# Edits to a minibinder against ribosomal protein bS16

The target is bacterial small ribosomal subunit protein bS16.

Target sequence: MAVRLRLTRTGKKKQPQYRIVAADARTPRDGRFLEILGWYQPRQEPSSFSIDLAKAESWIAKGATPSERVAKLLELARAQAAE

Starting binder sequence: SDELREELHDEAMIEVGMAFDVMRAEVRQLARRVGGGEAERFKRKAIKRLYEAEREIKKALREIDEELKRRLEAAEQ

Backbone model:
């Protein structure tokens, strides 16, 4: 099973938000997922996010591949943790 | 469609937001590498200006989205 860490679009039409999830690479982007890792709110000013680094790193250690967007969020979260 | 318009708006907001988040992280990294009070002052000022710039760009994106929404509504009449 190839696992991806990716953003999925959820929320209501006028208040969309995104979840950061671990999901089987074969499932649709916005379909079933294995675990919720966090959230991203693009319409907040400034945009806001939260990601559980421990869960994300655990999945990566098992071979999960983050999407480009999740990789950026992970880099940001790791930088914040090192401060 | 209205659904496509909303997705495009969200995609643009994500790209802008993440780009500015990365830029601010790079400024913080630079200030940490240089160190000292002048670097801290530079960091604080640069980050403030980056938030202001992000706000202005997102405002422009909202204005574009509202214009497209008005055009779609007019076309439905």
């Amino acid at each position: 099973m190839a696992v991806r860490l990716r953003l999925t679009r959820t929320g209501k039409k006028k208040q969309p938000q995104y979840r950061i999830v671990a999901a089987d690479a074969r499932t649709p982007r916005d379909g079933r997922f294995l675990e919720i890792l966090g959230w991203y709110q693009p319409r907040q000013e400034p945009s806001s996010f939260s990601i559980d680094l421990a869960k994300a790193e655990s999945w990566i250690a098992k071979g999960a591949t983050p999407s480009e967007r999740v990789a950026k969020l992970l880099e940001l979260a790791r930088a914040q943790a090192a401060e | 469609s209205d659904e496509l318009r909303e997705e495009l708006h969200d995609e643009a907001m994500i790209e802008v937001g993440m780009a500015f988040d990365v830029m601010r992280a790079e400024v913080r990294q630079l200030a940490r590498r240089v160190g000292g009070g002048e670097a801290e002052r530079f960091k604080r000022k640069a980050i403030k200006r980056l938030y202001e710039a992000e706000r202005e760009i997102k405002k422009a994106l909202r204005e574009i989205d509202e214009e497209l929404k008005r055009r779609l509504e007019a076309a439905e009449q």

All structures and outcomes here are computational predictions, and none comes from a laboratory measurement.

## E7->Q

E7, in the binder's first helix, forms a salt bridge with target R29, and E7->Q removes its charge while keeping its size. The variant ranks lower than the starting design, which remains the baseline. Q7 has no stable target contact, and binder D10 stops packing against target Y18. A neutral amide probably attracts arginine too weakly to replace the carboxylate.

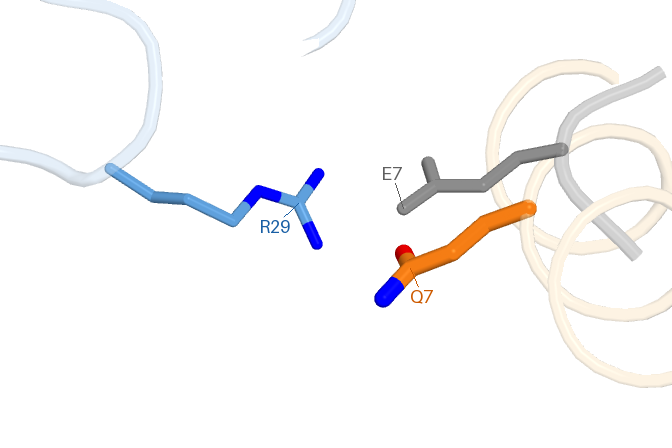
E7->Q beside target R29, with the old side chain in gray, the new one in orange and the target residue in blue. Here and below, any dashes link polar atoms that lie close in one sampled model; the description keeps to bonds found in a majority of the models.

## E15->Q

E15->Q makes the same substitution further along the first helix, where binder E15 pairs with target R69. The predicted effect is strongly negative, and the edit is dropped. The variant cannot be placed on the target with confidence, which suggests that the salt bridge helps anchor the helix.

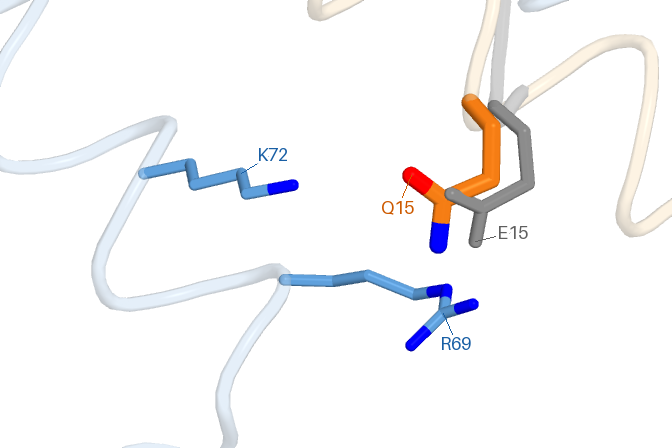
E15->Q with target R69 and K72.

## K58->H

Binder K58, in the second helix, lightly brushes target loop residues P42, Q44, E45, P46 and S47. With K58->H, predicted affinity decreases sharply, so lysine stays. No reliable binding arrangement emerges. Such light contacts do not explain the size of the loss, although the shorter, mostly neutral histidine may lack the reach or charge that suits this loop.

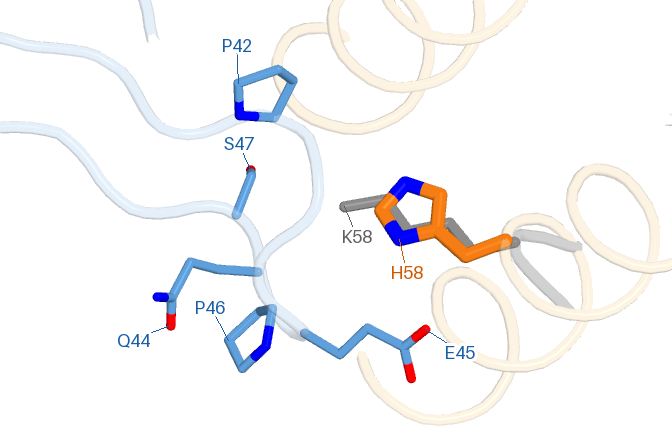
K58->H, overlaid on the baseline pose, with target P42, Q44, E45, P46 and S47.

## M13->F and K58->H

This variant combines M13->F, at a first-helix position that rests against target P42, with K58->H beside the same target loop. It ranks far lower than the baseline, and neither edit is kept. Its position on the target is uncertain. K58->H alone could account for the loss, so the result shows only that phenylalanine does not rescue it.

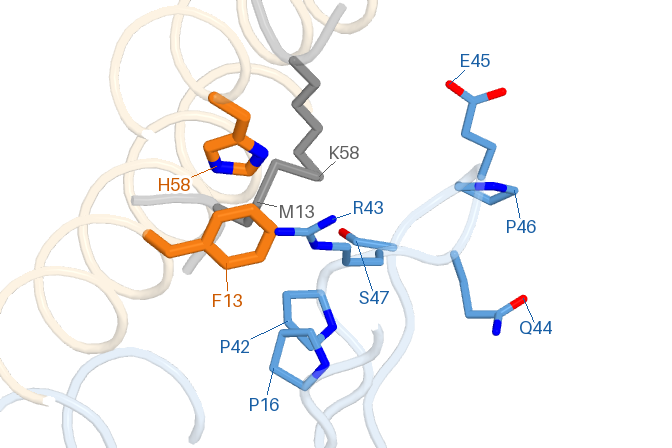
M13->F and K58->H with target P16 and the loop from P42 to S47.

## I14->V

Binder I14 sits among target Y18, Y40, P42 and R69, and I14->V shortens it by one carbon. The edit is predicted to be highly damaging and is discarded. The prediction no longer settles on a well-defined complex. Valine is probably too small to fill the space between the tyrosine rings and the aliphatic stem of the arginine.

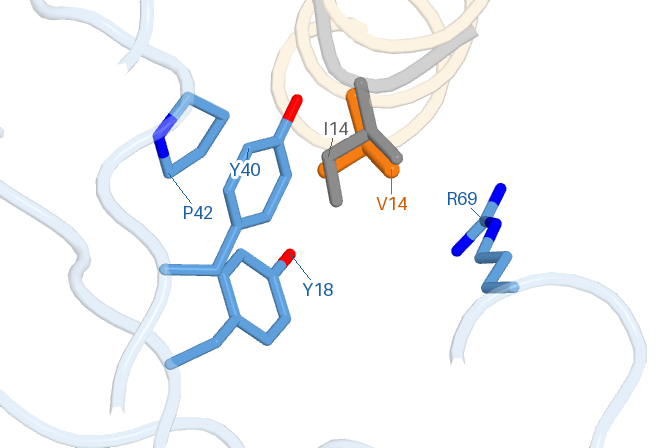
I14->V among target Y18, Y40, P42 and R69.

## M18->E

One helical turn further on, binder M18 packs against target Y40, R69 and L73. M18->E replaces its flexible, nonpolar side chain with an acid. Predicted affinity decreases greatly, and methionine is retained. The variant has no dependable docked position. Despite the nearby arginine, the cost of stripping water from a carboxylate in this largely hydrophobic patch is likely too high.

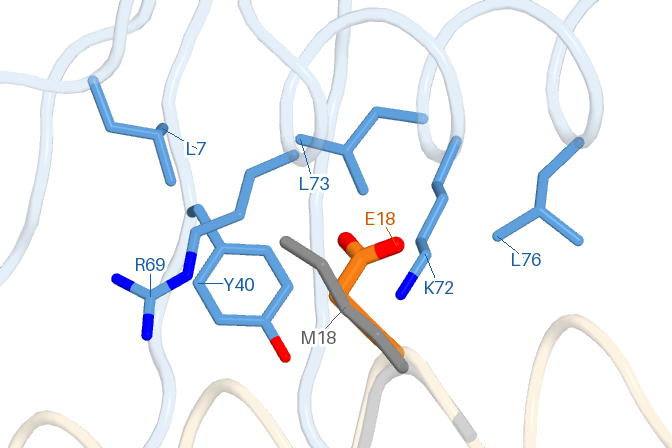
M18->E, overlaid on the baseline pose, with target L7, Y40, R69, K72, L73 and L76.

## E15->S

E15->S puts a small hydroxyl side chain in place of the binder glutamate that pairs with target R69. The variant ranks far lower and is set aside. As with glutamine, the binding geometry is unresolved. Since neutral polar residues of different sizes share this outcome, the negative charge is probably what matters.

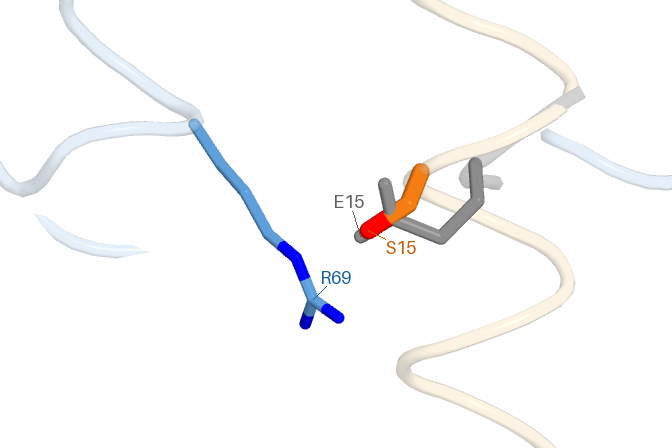
E15->S beside target R69.

## H9->A

Binder H9, in the first helix, lies against target R43, and H9->A trims it to a methyl group. The predicted effect is negative, leaving the baseline unchanged. The complex is too uncertain for new contacts to be assigned. The ring may provide a flat surface for the arginine that alanine cannot supply.

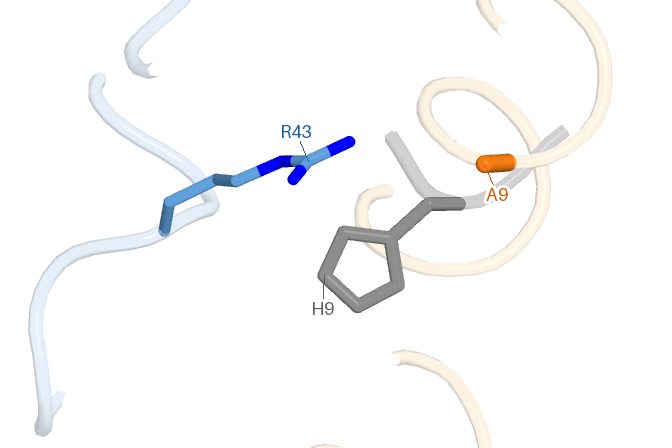
H9->A beside target R43.

## D2->Y

Near the binder's N terminus, D2 makes a salt bridge with target K13. D2->Y is predicted to be tolerated but brings no gain, so it is not adopted. Y2 makes no persistent contact with the target. This peripheral charge pair appears dispensable, perhaps because it is exposed to water at the end of the helix.

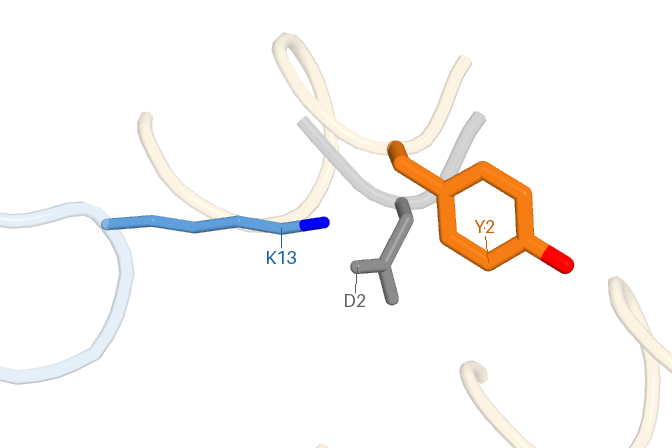
D2->Y beside target K13.

## I14->L

I14->L keeps the volume of the binder side chain that meets target Y18, Y40, P42 and R69, but moves its branch point outward. Predicted affinity increases, and this variant becomes the baseline.

L14 retains the contacts with target Y18, Y40 and R69 and reaches L7 in place of P42. Nearby, binder E11 gains hydrogen bonding to target Y18, and binder E7 packs against target R9. Leucine probably supplies the bulk that valine lacks while letting the helix seat more favorably in this design.

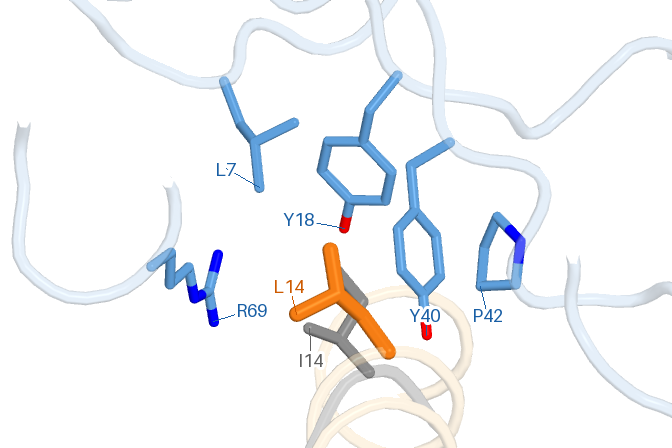
I14->L among target L7, Y18, Y40, P42 and R69.

## M13->I and M18->F

In the baseline, binder M13 touches target P42, while binder M18 packs against target R69, K72 and L73 and makes a backbone hydrogen bond to Y40. Together, M13->I and M18->F are predicted to be severely damaging, and both methionines stay.

I13 has no lasting target contact, F18 lies against target Y40, R69, K72 and L73, and the binder shifts. Binder D21 gains hydrogen bonds to target Y40 and S47, but the salt bridges from binder E7 to target R29 and from binder D10 to target R9 disappear. The stiffer side chains may displace the helix, although the loss cannot be assigned to either edit alone.

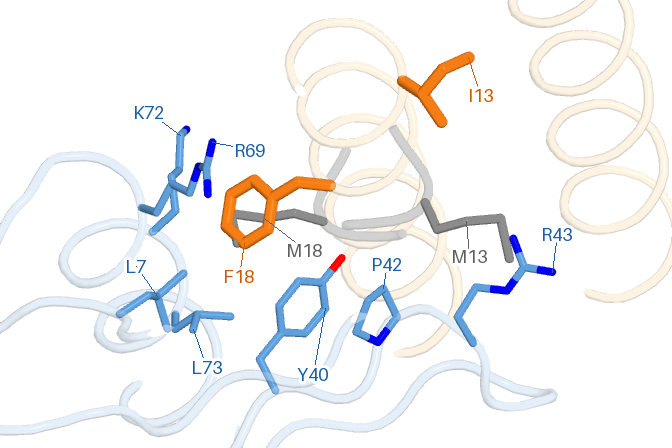
M13->I and M18->F with target L7, Y40, P42, R43, R69, K72 and L73.

## D21->L

Binder D21, in the first helix, rests against target L76 without forming a salt bridge. D21->L substitutes a nonpolar side chain of similar shape. The predicted effect is positive, and the edit joins L14 in the baseline.

L21 packs against target Y40, S47 and F49. Backbone hydrogen bonds appear from binder L14 to target Y40 and from binder G17 to target S47, and binder M13 meets target R43. Meanwhile, binder E7 loses its contacts with target R9 and R29, and binder D10 leaves target Y18. Covering the aromatic patch with a hydrophobic residue seems to outweigh these losses.

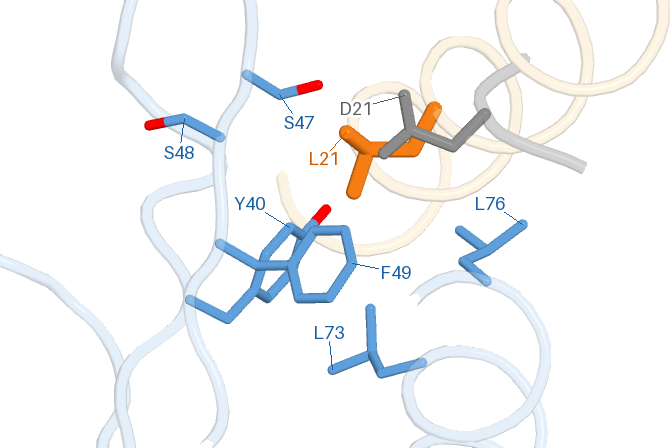
D21->L with target Y40, S47, S48, F49, L73 and L76.

## L14->I and Y51->I

L14->I restores the original binder residue at the position contacting target Y18, Y40 and R69, while Y51->I replaces a second-helix tyrosine lying against target P46. The pair is predicted to be advantageous, and both edits are carried forward with L21.

I14 packs against target Y18 and R69 and keeps the backbone hydrogen bond to Y40, and I51 still touches target P46. Binder V22 now meets target L76, and binder R24 meets P46. The smaller residue at 51 may let the loop settle closer, or L21 may alter which shape fits best at 14. Neither edit is tested alone in this background, so the source of the gain is unresolved.

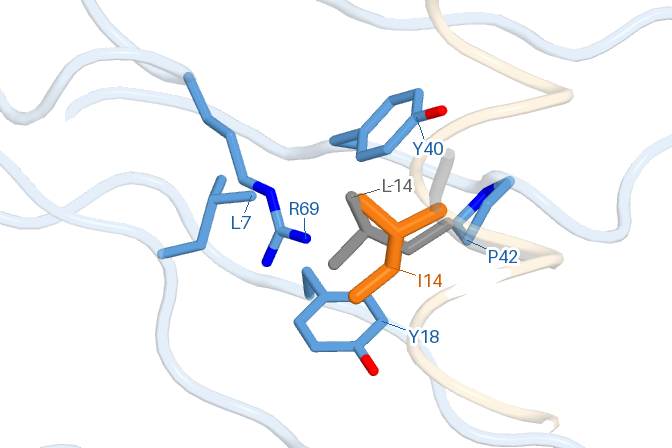
L14->I among target L7, Y18, Y40, P42 and R69.

## M13->F

Binder M13 now lies against target R43, and M13->F is made this time on its own. The variant ranks about level with the baseline, which keeps methionine. F13 preserves the arginine contact, and binder L21 additionally touches target L76. Either large nonpolar side chain seems adequate, consistent with K58->H driving the loss in the earlier pairing.

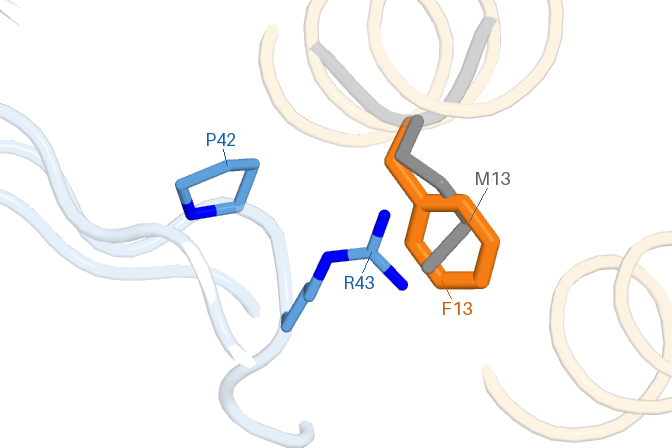
M13->F with target P42 and R43.

## H9->F

H9->F places a nonpolar ring where the binder's histidine now only grazes target R43. The predicted effect is neutral, and the edit is not taken up. F9 packs against the arginine. Taken with the loss for alanine in the starting design, this suggests that a ring is useful here but that histidine's polar atoms are not essential.

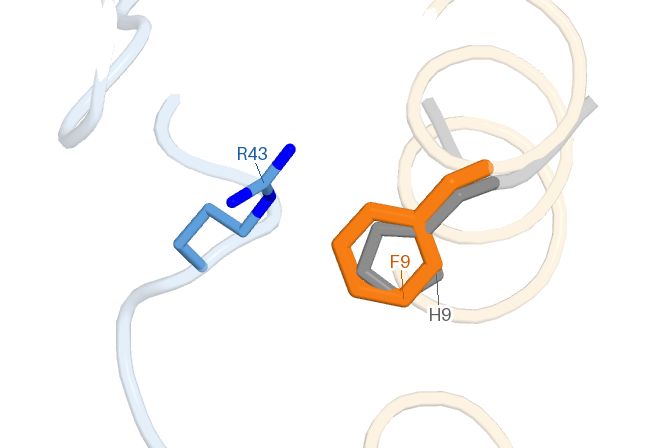
H9->F beside target R43.

## K69->E

Binder K69, in the second helix, has no consistent contact with the target, and K69->E reverses its charge. Predicted affinity is essentially unchanged, so the baseline stands.

E69 forms a salt bridge with target K14. Binder D2 and E7 pair with target K13 and R29, respectively, and binder R55 packs against target E45. However, binder D10 loses its bridge to target R43, and binder L21 loses contact with target S47. The gains and losses may cancel, or the added surface charge pairs may be worth little.

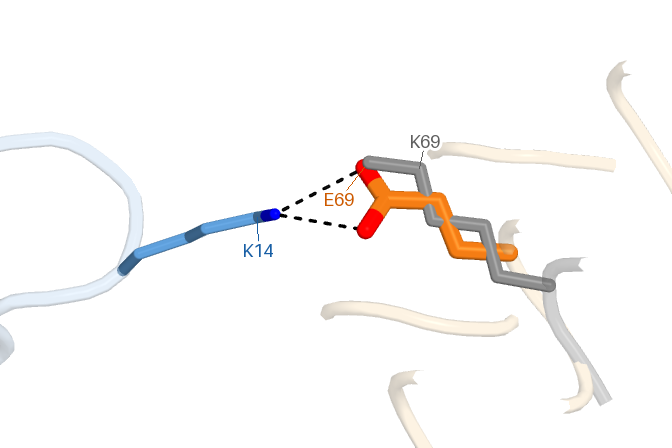
K69->E beside target K14.

## Final design and target preferences

The best design carries D21->L and Y51->I, with position 14 back at isoleucine. It ranks far higher than the starting design, and its interface is predicted with confidence.

Final binder sequence: SDELREELHDEAMIEVGMAFLVMRAEVRQLARRVGGGEAERFKRKAIKRLIEAEREIKKALREIDEELKRRLEAAEQ

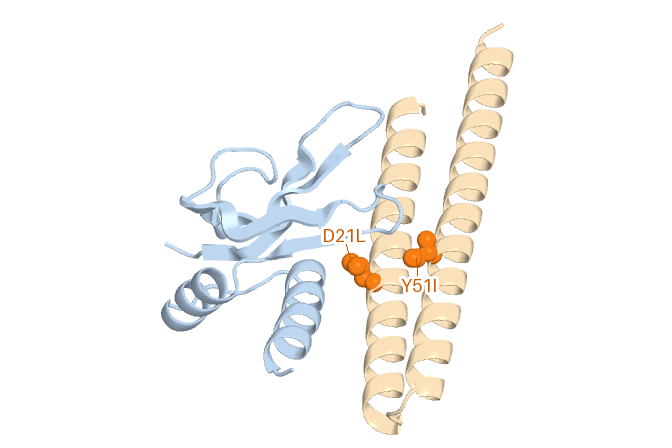
The final complex, with the target in pale blue, the binder in pale orange and the side chains that differ from the start as orange spheres.

The predictions favor a hydrophobic stripe along the binder's first helix: isoleucine or leucine at 14 against target Y18 and R69, methionine at 18 against target Y40 and L73, and leucine at 21 against target Y40 and F49. Acidic residues border this stripe. Binder E15, paired with target R69, is the most sensitive of those edited, while E7 helps in the starting design but later loses its partner. Binder D10 and E11 also form salt bridges, though neither is tested directly.

Along the target loop from P42 to S47, the predictions favor lysine at binder position 58, which in the final design hydrogen-bonds to the backbone of target P42 and Q44. They accept histidine or phenylalanine at 9, methionine or phenylalanine at 13, and isoleucine at 51. They disfavor shrinking 9 or 14, neutralizing 15, placing an acid at 18, using histidine at 58, or combining isoleucine at 13 with phenylalanine at 18. Salt bridges at the edge of the interface, from binder positions 2 and 69, make little predicted difference compared with fitting the hydrophobic center and keeping the acid at 15.